Biochemist: Which surface does this minibinder cover on its target, an archaeal cobalamin adenosyltransferase-like domain-containing protein?

The target sequence is MWQYIVLIKPCLLLFTCPGDSGDTVVYWKGSARPVRKDDPVVKLYGALDTAIAYSHKAANLIPRPQARIMRLVAFSLMELGFYLATGRAEYLDTATALYRRALKLAYAAAPEGRLGSWLACASPECSAVDEARVWIRWAERRLVSLGEAPAAKLLNQLSNLAFEVMRTLPHIEYRHRNID

The starting binder is MNRYQHSLLTFVISLIINGKTPASKPEKLASIDAAEEAVLNGDVEEIRRLADYYANSPEEIDRFEYKLSKYIKDQQ

The predicted pose of the binder on its target:
């Protein structure tokens, strides 16, 4: 059983590519299958790839220790991708362990006593994390559509960690009662 | 750590973090470390002590006991 995340295969014969007929090949739970480029699995892998990219970007742009949290989020998303492509439980287990490490760091860094505040980012660093957060939520919706409840739960958890990181970066707190 | 250990530990950590029990952040962080050690060592009494201390509702206890039962069966 091969061990890598599903990629669109390059054109190897003639000048035709997988996209010539609107078809591509995906790996899902250890099986390769031809699908249309707009297939829900293709859309999911695109969303997951985007979430991974933005999570690494956030980790590159924010200070320590928050950068480590977003790096672990990115690695958890990558391990989740391996799980979805292969169906092998050890990848989901690894993704979960990475989430727990990030969760402990996020809890340790969390400010005390936050209540009822809406947060808007007031820095490029915070905005980069917010972008990762919303792309993780986008990928979550794709997993829900595919009936992948454990993977969708993990993405929800990872998006919540991204929110906790935003709380530690320059932001605006808005309370509907206190417009001063 | 196997699937059942991961499932139980992740849930117990959630109980600790979200627990309304009066506990400081250093105490909760120590409880997380204790949960990790207890799950790795098969210390069911300590796992149950932590879950009972931090759970906020009977529903959380029920979910904990379900996960604990799977963990215990796997450890045998």
């Amino acid at each position: 059983m091969w061990q890598y995340i599903v990629l669109i295969k390059p054109c190897l014969l003639l000048f035709t590519c997988p996209g010539d007929s609107g078809d591509t090949v995906v790996y899902w739970k250890g099986s390769a299958r031809p699908v249309r480029k707009d297939d829900p699995v293709v859309k999911l892998y695109g969303a997951l790839d985007t979430a991974i990219a933005y999570s690494h970007k956030a980790a590159n742009l924010i200070p320590r220790p928050q950068a480590r949290i977003m790096r672990l989020v990115a690695f958890s998303l990558m391990e989740l991708g391996f799980y979805l492509a292969t169906g092998r439980a050890e990848y989901l287990d690894t993704a979960t362990a990475l989430y727990r490490r990030a969760l402990k760091l996020a809890y340790a860094a969390a400010p005390e006593g936050r209540l009822g505040s809406w947060l808007a980012c007031a820095s490029p660093e915070c905005s980069a994390v917010d972008e990762a957060r919303v792309w993780i939520r986008w990928a979550e919706r794709r997993l829900v559509s595919l009936g992948e409840a454990p993977a969708a739960k993990l993405l929800n958890q990872l998006s919540n960690l991204a929110f906790e990181v935003m709380r530690t970066l320059p932001h605006i707190e808005y309370r509907h009662r206190n417009i001063d | 750590m196997n699937r059942y250990q991961h499932s139980l530990l992740t849930f117990v950590i959630s109980l600790i973090i979200n627990g309304k029990t009066p506990a400081s952040k250093p105490e909760k962080l120590a409880s997380i470390d204790a949960a990790e050690e207890a799950v790795l060592n098969g210390d069911v009494e300590e796992i149950r002590r932590l879950a009972d201390y931090y759970a906020n509702s009977p529903e959380e206890i029920d979910r904990f006991e379900y996960k604990l039962s799977k963990y215990i069966k796997d450890q045998q």

Structural biologist: Mainly one helical face, from D93 to A108. The binder's first helix lies against target Y99, R100 and L103, and its second covers K104, Y107 and A108. The binder has 76 residues, so every higher number here belongs to the target. All the structures are computed models, and the binding outcomes are predicted from them, not measured.

Biochemist: What would you anticipate from R3T/H6Q/E60Q? Binder R3 grazes target D93, H6 rests on D93 and A97 and hydrogen-bonds to R100, and E60 has no lasting contact.

Structural biologist: A decline in predicted binding, so the start remains our working design. T3 hydrogen-bonds to D93, while Q6 bonds to the D93 backbone and R100 and rests on T96. These reasonable contacts don't explain the decline.

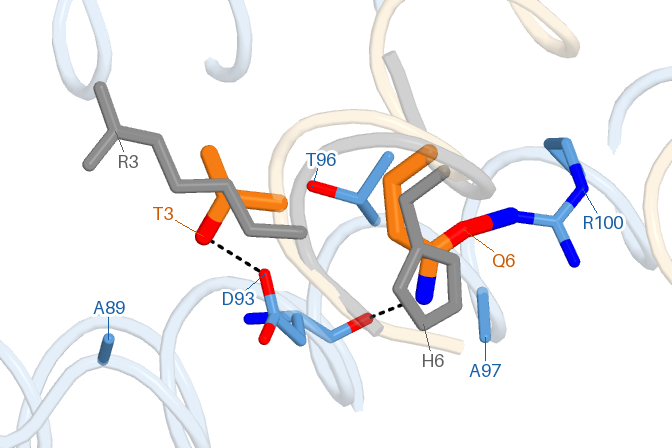
Binder replacements H6Q and R3T, with old side chains in gray, new ones in orange, and target D93, T96, A97 and R100 in blue. These views use one predicted model apiece and draw its polar contacts as dashes; the text counts only contacts that most of the models share.

Biochemist: Should S14H/S69D go into affinity maturation? Neither serine, in the first and fourth helices respectively, steadily touches the target.

Structural biologist: Yes, it seems to boost predicted binding, and it becomes the working design. H14 lies against target Y99 and hydrogen-bonds to it, while D69 stays unengaged. Histidine's longer reach and polar ring probably suit that tyrosine, though neither replacement is tried alone.

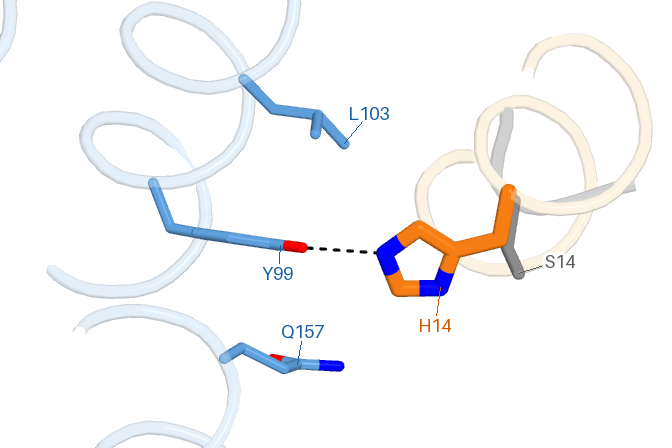
Binder S14H beside target Y99, L103 and Q157.

Biochemist: Is N2K/H6W/K20Q/L29E better or worse? N2 brushes target D93, H6 contacts D93 and R100, K20 is free, and L29 sits against K104, Y107 and A108.

Structural biologist: Far worse, by prediction. No reliable bound arrangement emerges, so the new contacts are unknown. Glutamate may be costly to bury in leucine's place, and tryptophan may crowd R100.

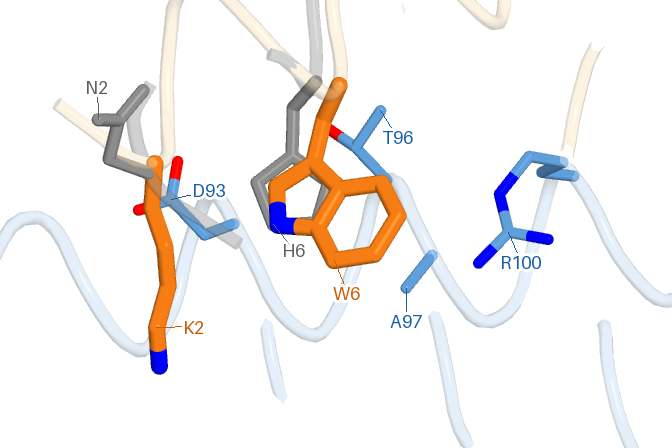
Binder H6W and N2K beside target D93, T96, A97 and R100.

Biochemist: Quick check on L9E/H14F, where L9 leans on target R100 and H14 bonds to Y99: gain, loss or wash?

Structural biologist: A large predicted loss, with the binder's placement uncertain. Phenylalanine cannot make histidine's hydrogen bond, and glutamate may be a poor partner for the hydrocarbon stem of R100. Either could be responsible.

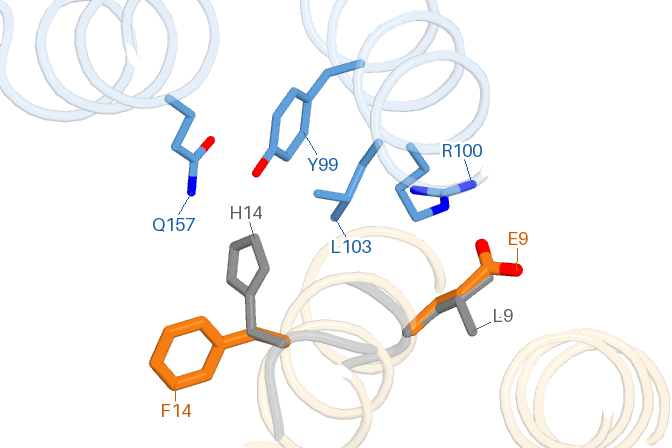
Binder H14F and L9E, overlaid on the working design's pose, with target Y99, R100 and L103.

Biochemist: Is R3M/L9V/K28I/D33V likely to gain or lose affinity? R3 skims target A89 and D93, L9 meets R100, K28 lies on Y107, and D33 forms a salt bridge with K104.

Structural biologist: It is expected to lose a great deal, and the model settles on no clear complex. Valine cannot balance the charge of K104, which is one plausible cause among these replacements.

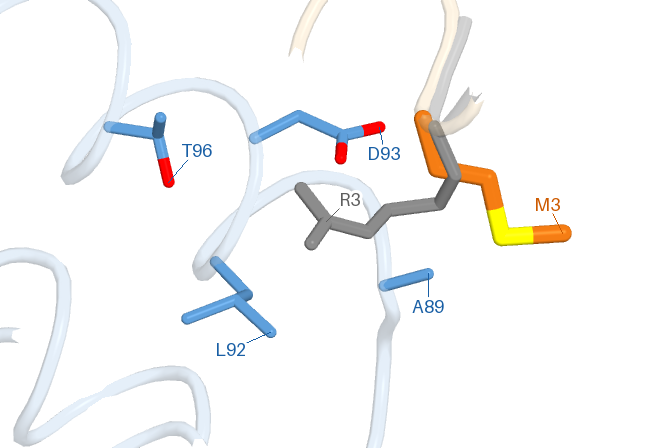
Binder R3M, overlaid on the working design's pose, with target A89, L92 and D93.

Biochemist: How does H6G/L9E/K25G affect affinity? H6 and L9 both engage target R100, while K25 rests on Y107 and A108 and hydrogen-bonds to the backbone of Y107 and A110.

Structural biologist: Predicted affinity decreases sharply, with no trustworthy docking. The glycines remove side chains from both ends of the interface and may also loosen the binder's helices.

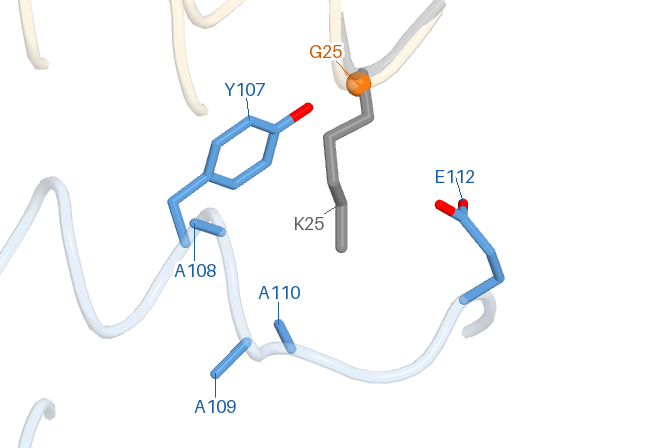
Binder K25G, overlaid on the working design's pose, with target Y107, A108 and A110.

Biochemist: What would you expect from N2D/L9F/L29I? N2 lightly touches target D93, L9 sits on R100, and L29 spans K104, Y107 and A108.

Structural biologist: A steep decline in modelled binding. F9 still meets R100, but D2 has no steady partner, I29 misses K104, and binder K25 slips off A108. Shape seems to matter even when side chains stay hydrophobic.

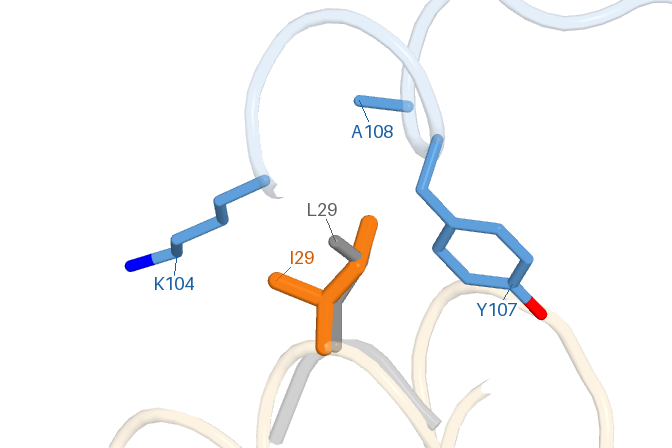
Binder L29I beside target K104, Y107 and A108.

Biochemist: Does R3T/K28R/K70A belong in the maturation round? R3 grazes target A89 and D93, K28 lies on Y107, and K70 has no regular partner.

Structural biologist: It's optional, since predicted binding seems unaffected, and the working design stays. T3 hydrogen-bonds to D93 and R28 keeps the Y107 contact, while K25 loses its packing on A108. Small effects may cancel.

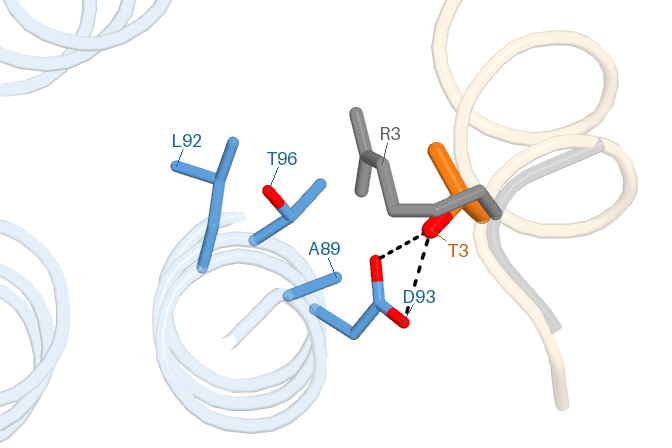
Binder R3T beside target A89, L92, D93 and T96.

Biochemist: I'm weighing an order for L9T/I13V/K25M. L9 and I13 press on target R100, and K25 bonds to the backbone of Y107 and A110. Better or worse?

Structural biologist: Much worse in the prediction, which cannot place the binder with confidence. Methionine lacks the amino group that lysine offers to backbone carbonyls where the target helix ends. The branched threonine and valine might also weaken the binder's first helix.

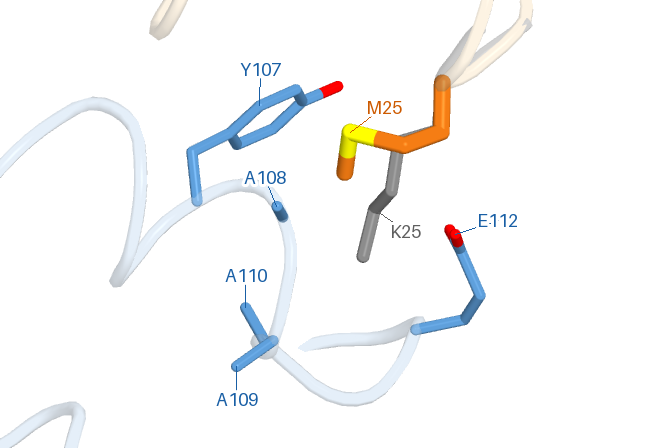
Binder K25M, overlaid on the working design's pose, with target Y107, A108 and A110.

Biochemist: Gain, loss or wash for M1E/L9E/I13M/K25R? M1 brushes target D93 and R100, L9 and I13 contact R100, and K25 holds the end of the target helix.

Structural biologist: A large computed loss. Yet E9 forms a salt bridge with R100, M13 spreads over R100, L103 and K104, and R25 bonds to the backbone of A108 and A110 and pairs with E112. The contacts don't account for this, and they warn against equating extra salt bridges with improvement.

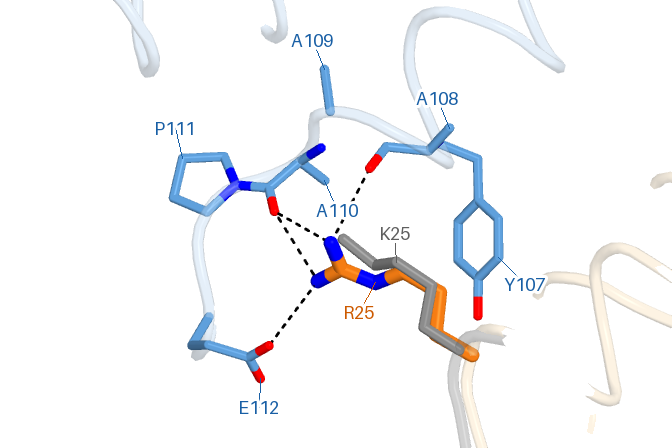
Binder K25R beside target Y107, A108, A110 and E112.

Biochemist: Would R3T/H6Q/L9A gain or lose affinity? R3 skims target A89 and D93, H6 touches D93 and bonds to R100, and L9 rests on R100.

Structural biologist: It is predicted to gain, and becomes the working design. T3 bonds to D93 through both backbone and side chain. Q6 bonds to R100 and the D93 backbone and touches T96. A9 still meets R100, and although I13 eases away, binder E36 gains a salt bridge to that arginine. R3T/H6Q fares worse alongside E60Q in the starting design, so I suspect the small alanine matters, perhaps by letting R100 reach E36.

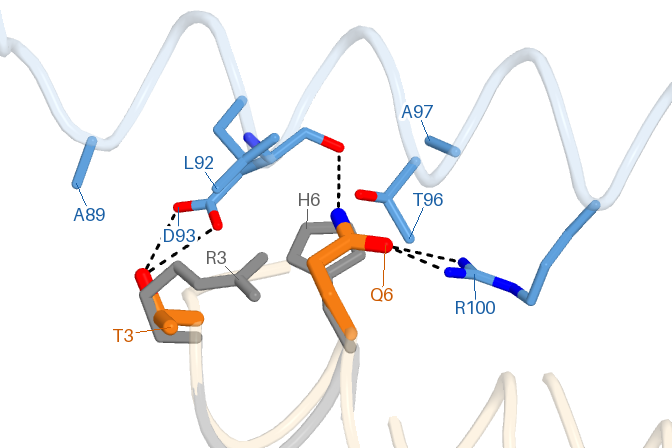
Binder H6Q and R3T beside target D93, T96 and R100.

Biochemist: Evaluate T3R/H14S/K73E. T3 bonds to target D93, H14 bonds to Y99, and K73 makes no steady contact.

Structural biologist: Computed affinity decreases greatly. R3 only grazes D93, and S14 lets go of Y99. Binder A9 and T10 also lose R100, though I13 regains it. The bonds to D93 and Y99 may together keep the first helix seated.

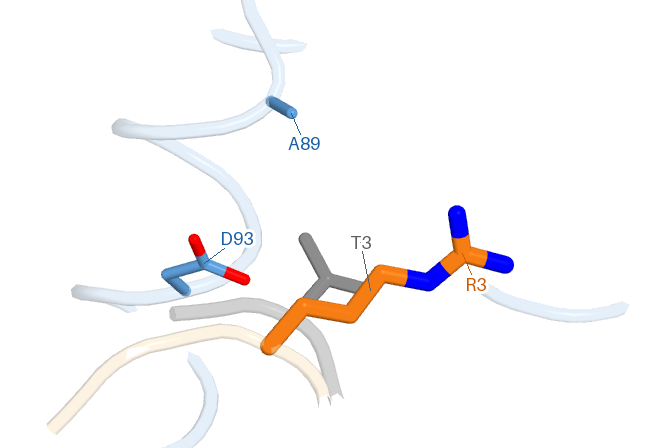
Binder T3R beside target A89 and D93.

Biochemist: What do you anticipate for T10S/K28F/E36S? T10 lies against target Y99 and R100 and bonds to the latter, K28 rests on Y107, and E36 pairs with R100.

Structural biologist: A severe predicted decline, with no dependable complex to inspect. Removing threonine's methyl group and glutamate's charge probably erodes the site around R100, although the phenylalanine could contribute too.

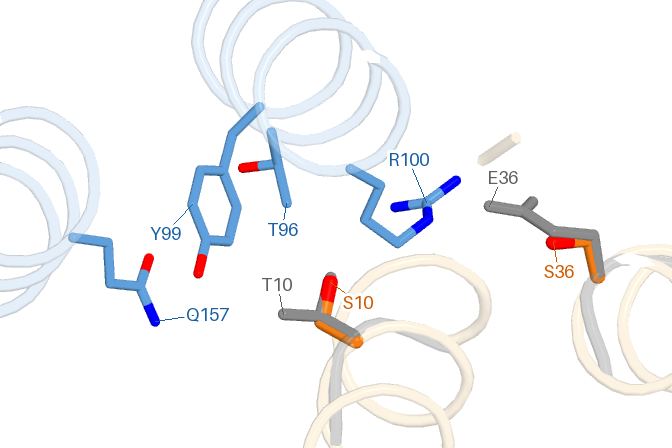
Binder T10S and E36S, overlaid on the working design's pose, with target T96, Y99 and R100.

Biochemist: Should Y4P/I13V/K28R/N41D go forward? Y4 and N41 lack steady contacts, I13 now only brushes target R100 and L103, and K28 lies on Y107.

Structural biologist: Yes, it seems to improve modelled binding, and it is the new working design. V13 settles against R100, and R28 stays on Y107. Binder N2 now touches L92 and bonds to its backbone and to D93, while Q6 loses its bond to the D93 backbone. Proline near the start of the first helix may organize the N-terminus, but its share can't be separated from the rest.

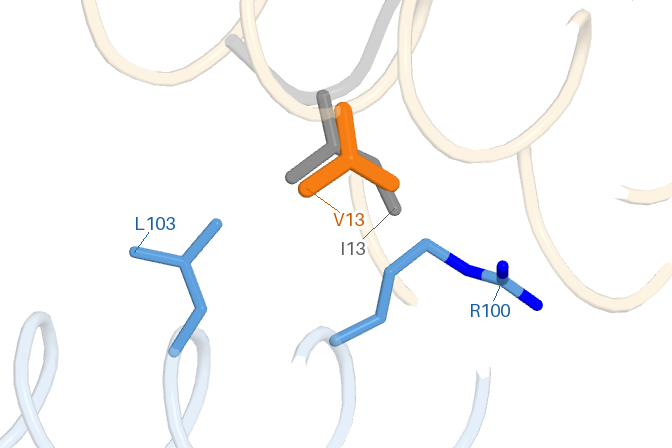
Binder I13V beside target R100 and L103.

Biochemist: Does I32M/A35I/R63E bind better or worse? I32 sits on target K104, while A35 and R63 have no consistent partner.

Structural biologist: Neither. It is predicted to be about the same, so the working design stands. M32 reaches Y107 as well as K104, and the other replacements stay unengaged. Position 32 apparently tolerates another hydrophobic side chain.

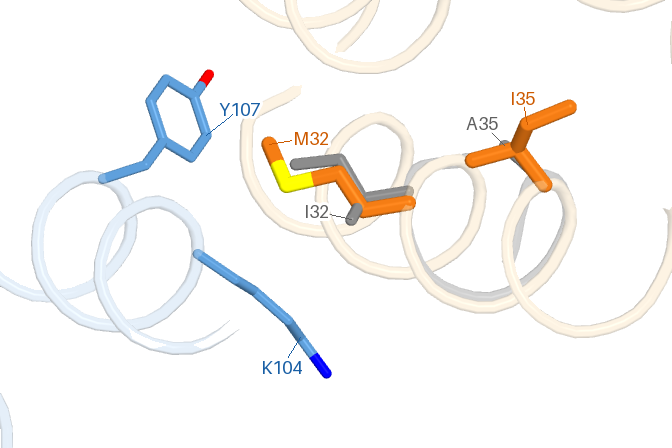
Binder I32M and A35I beside target K104 and Y107.

Biochemist: In A9S/L29F, the alanine touches target R100 and the leucine fits against K104, Y107 and A108. Gain, loss or wash?

Structural biologist: A heavy predicted loss, and the binding geometry is unresolved. Phenylalanine may be too bulky for leucine's niche, while serine is more polar than alanine and less favorable in a helix.

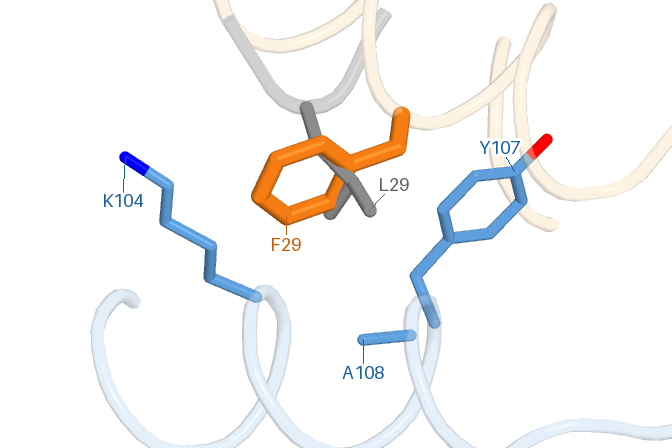
Binder L29F, overlaid on the working design's pose, with target K104, Y107 and A108.

Biochemist: Is Q6D/K25Y/R28Y/E36Q likely to gain or lose? Q6 touches target D93 and bonds to R100, and E36 pairs with R100. K25 holds the Y107 and A110 backbone and now pairs with E112, while R28 lies on Y107.

Structural biologist: It is expected to lose much of its affinity, and no convincing placement appears. The replacements remove the charges behind both salt bridges, and D6 may repel target D93.

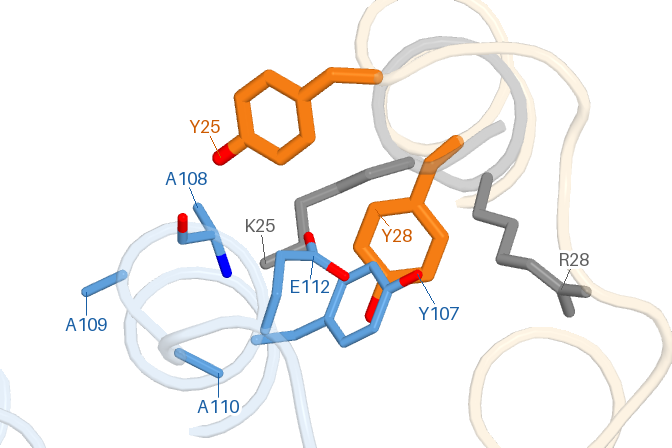
Binder K25Y and R28Y, overlaid on the working design's pose, with target Y107, A110 and E112.

Biochemist: What is the effect of A9L/I17L? A9 meets target R100, and I17 rests on L103 and Y107.

Structural biologist: Predicted affinity falls a long way. Both leucines keep those partners, but T10 stops packing against R100 and E36 loses its salt bridge. That bridge arrives with alanine at position 9 and leaves with leucine, which supports crowding as a cause, though I17L may contribute.

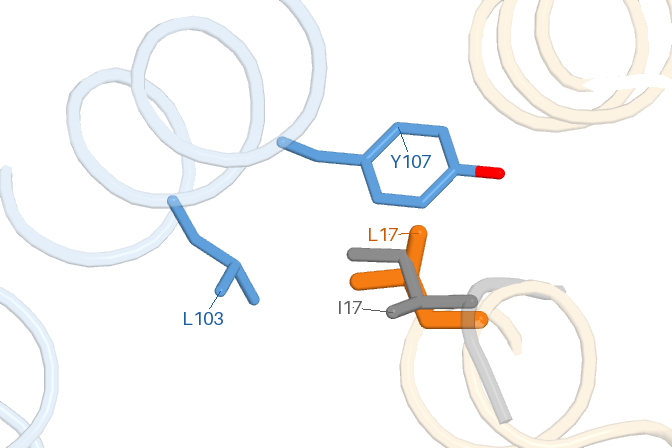
Binder I17L beside target L103 and Y107.

Biochemist: Which design comes out best overall?

Structural biologist: The one carrying R3T/Y4P/H6Q/L9A/I13V/S14H/K28R/N41D/S69D. It is predicted to bind far better than the start, with a confidently modelled interface.

Its sequence is MNTPQQSLATFVVHLIINGKTPASKPERLASIDAAEEAVLDGDVEEIRRLADYYANSPEEIDRFEYKLDKYIKDQQ

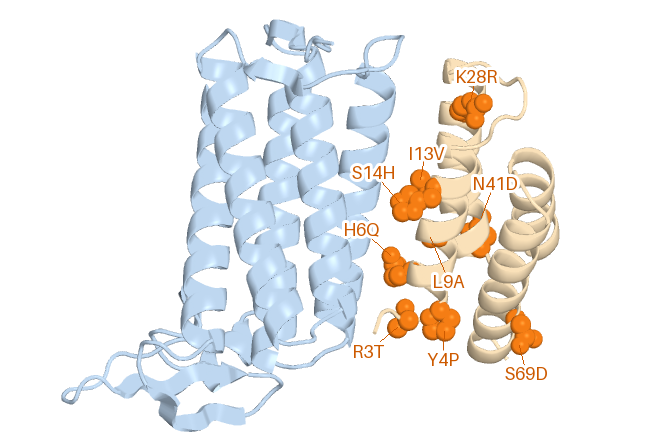
The whole final complex, with the target pale blue, the binder pale orange, and side chains that differ from the start as orange spheres.

Biochemist: So what does this target want from a binder?

Structural biologist: The replacements come in groups, so individual preferences are inferences. Near target D93, the predictions favor neutral hydrogen-bonding side chains, as in binder N2, T3 and Q6. Around target R100, they favor compact nonpolar A9 and V13, hydrogen bonds from Q6 and T10, and an acid at position 36. Target Y99 suits a polar ring at position 14.

Farther along, they favor aliphatic side chains at binder positions 17, 29 and 32 against target L103, K104, Y107 and A108, with D33 balancing K104. Lysine at 25 suits the end of the target helix and E112, and either lysine or arginine at 28 can lie on Y107.

They argue against bulk or polarity at position 9, against replacing K25 or L29, and against removing the binder acids that face target R100 and K104.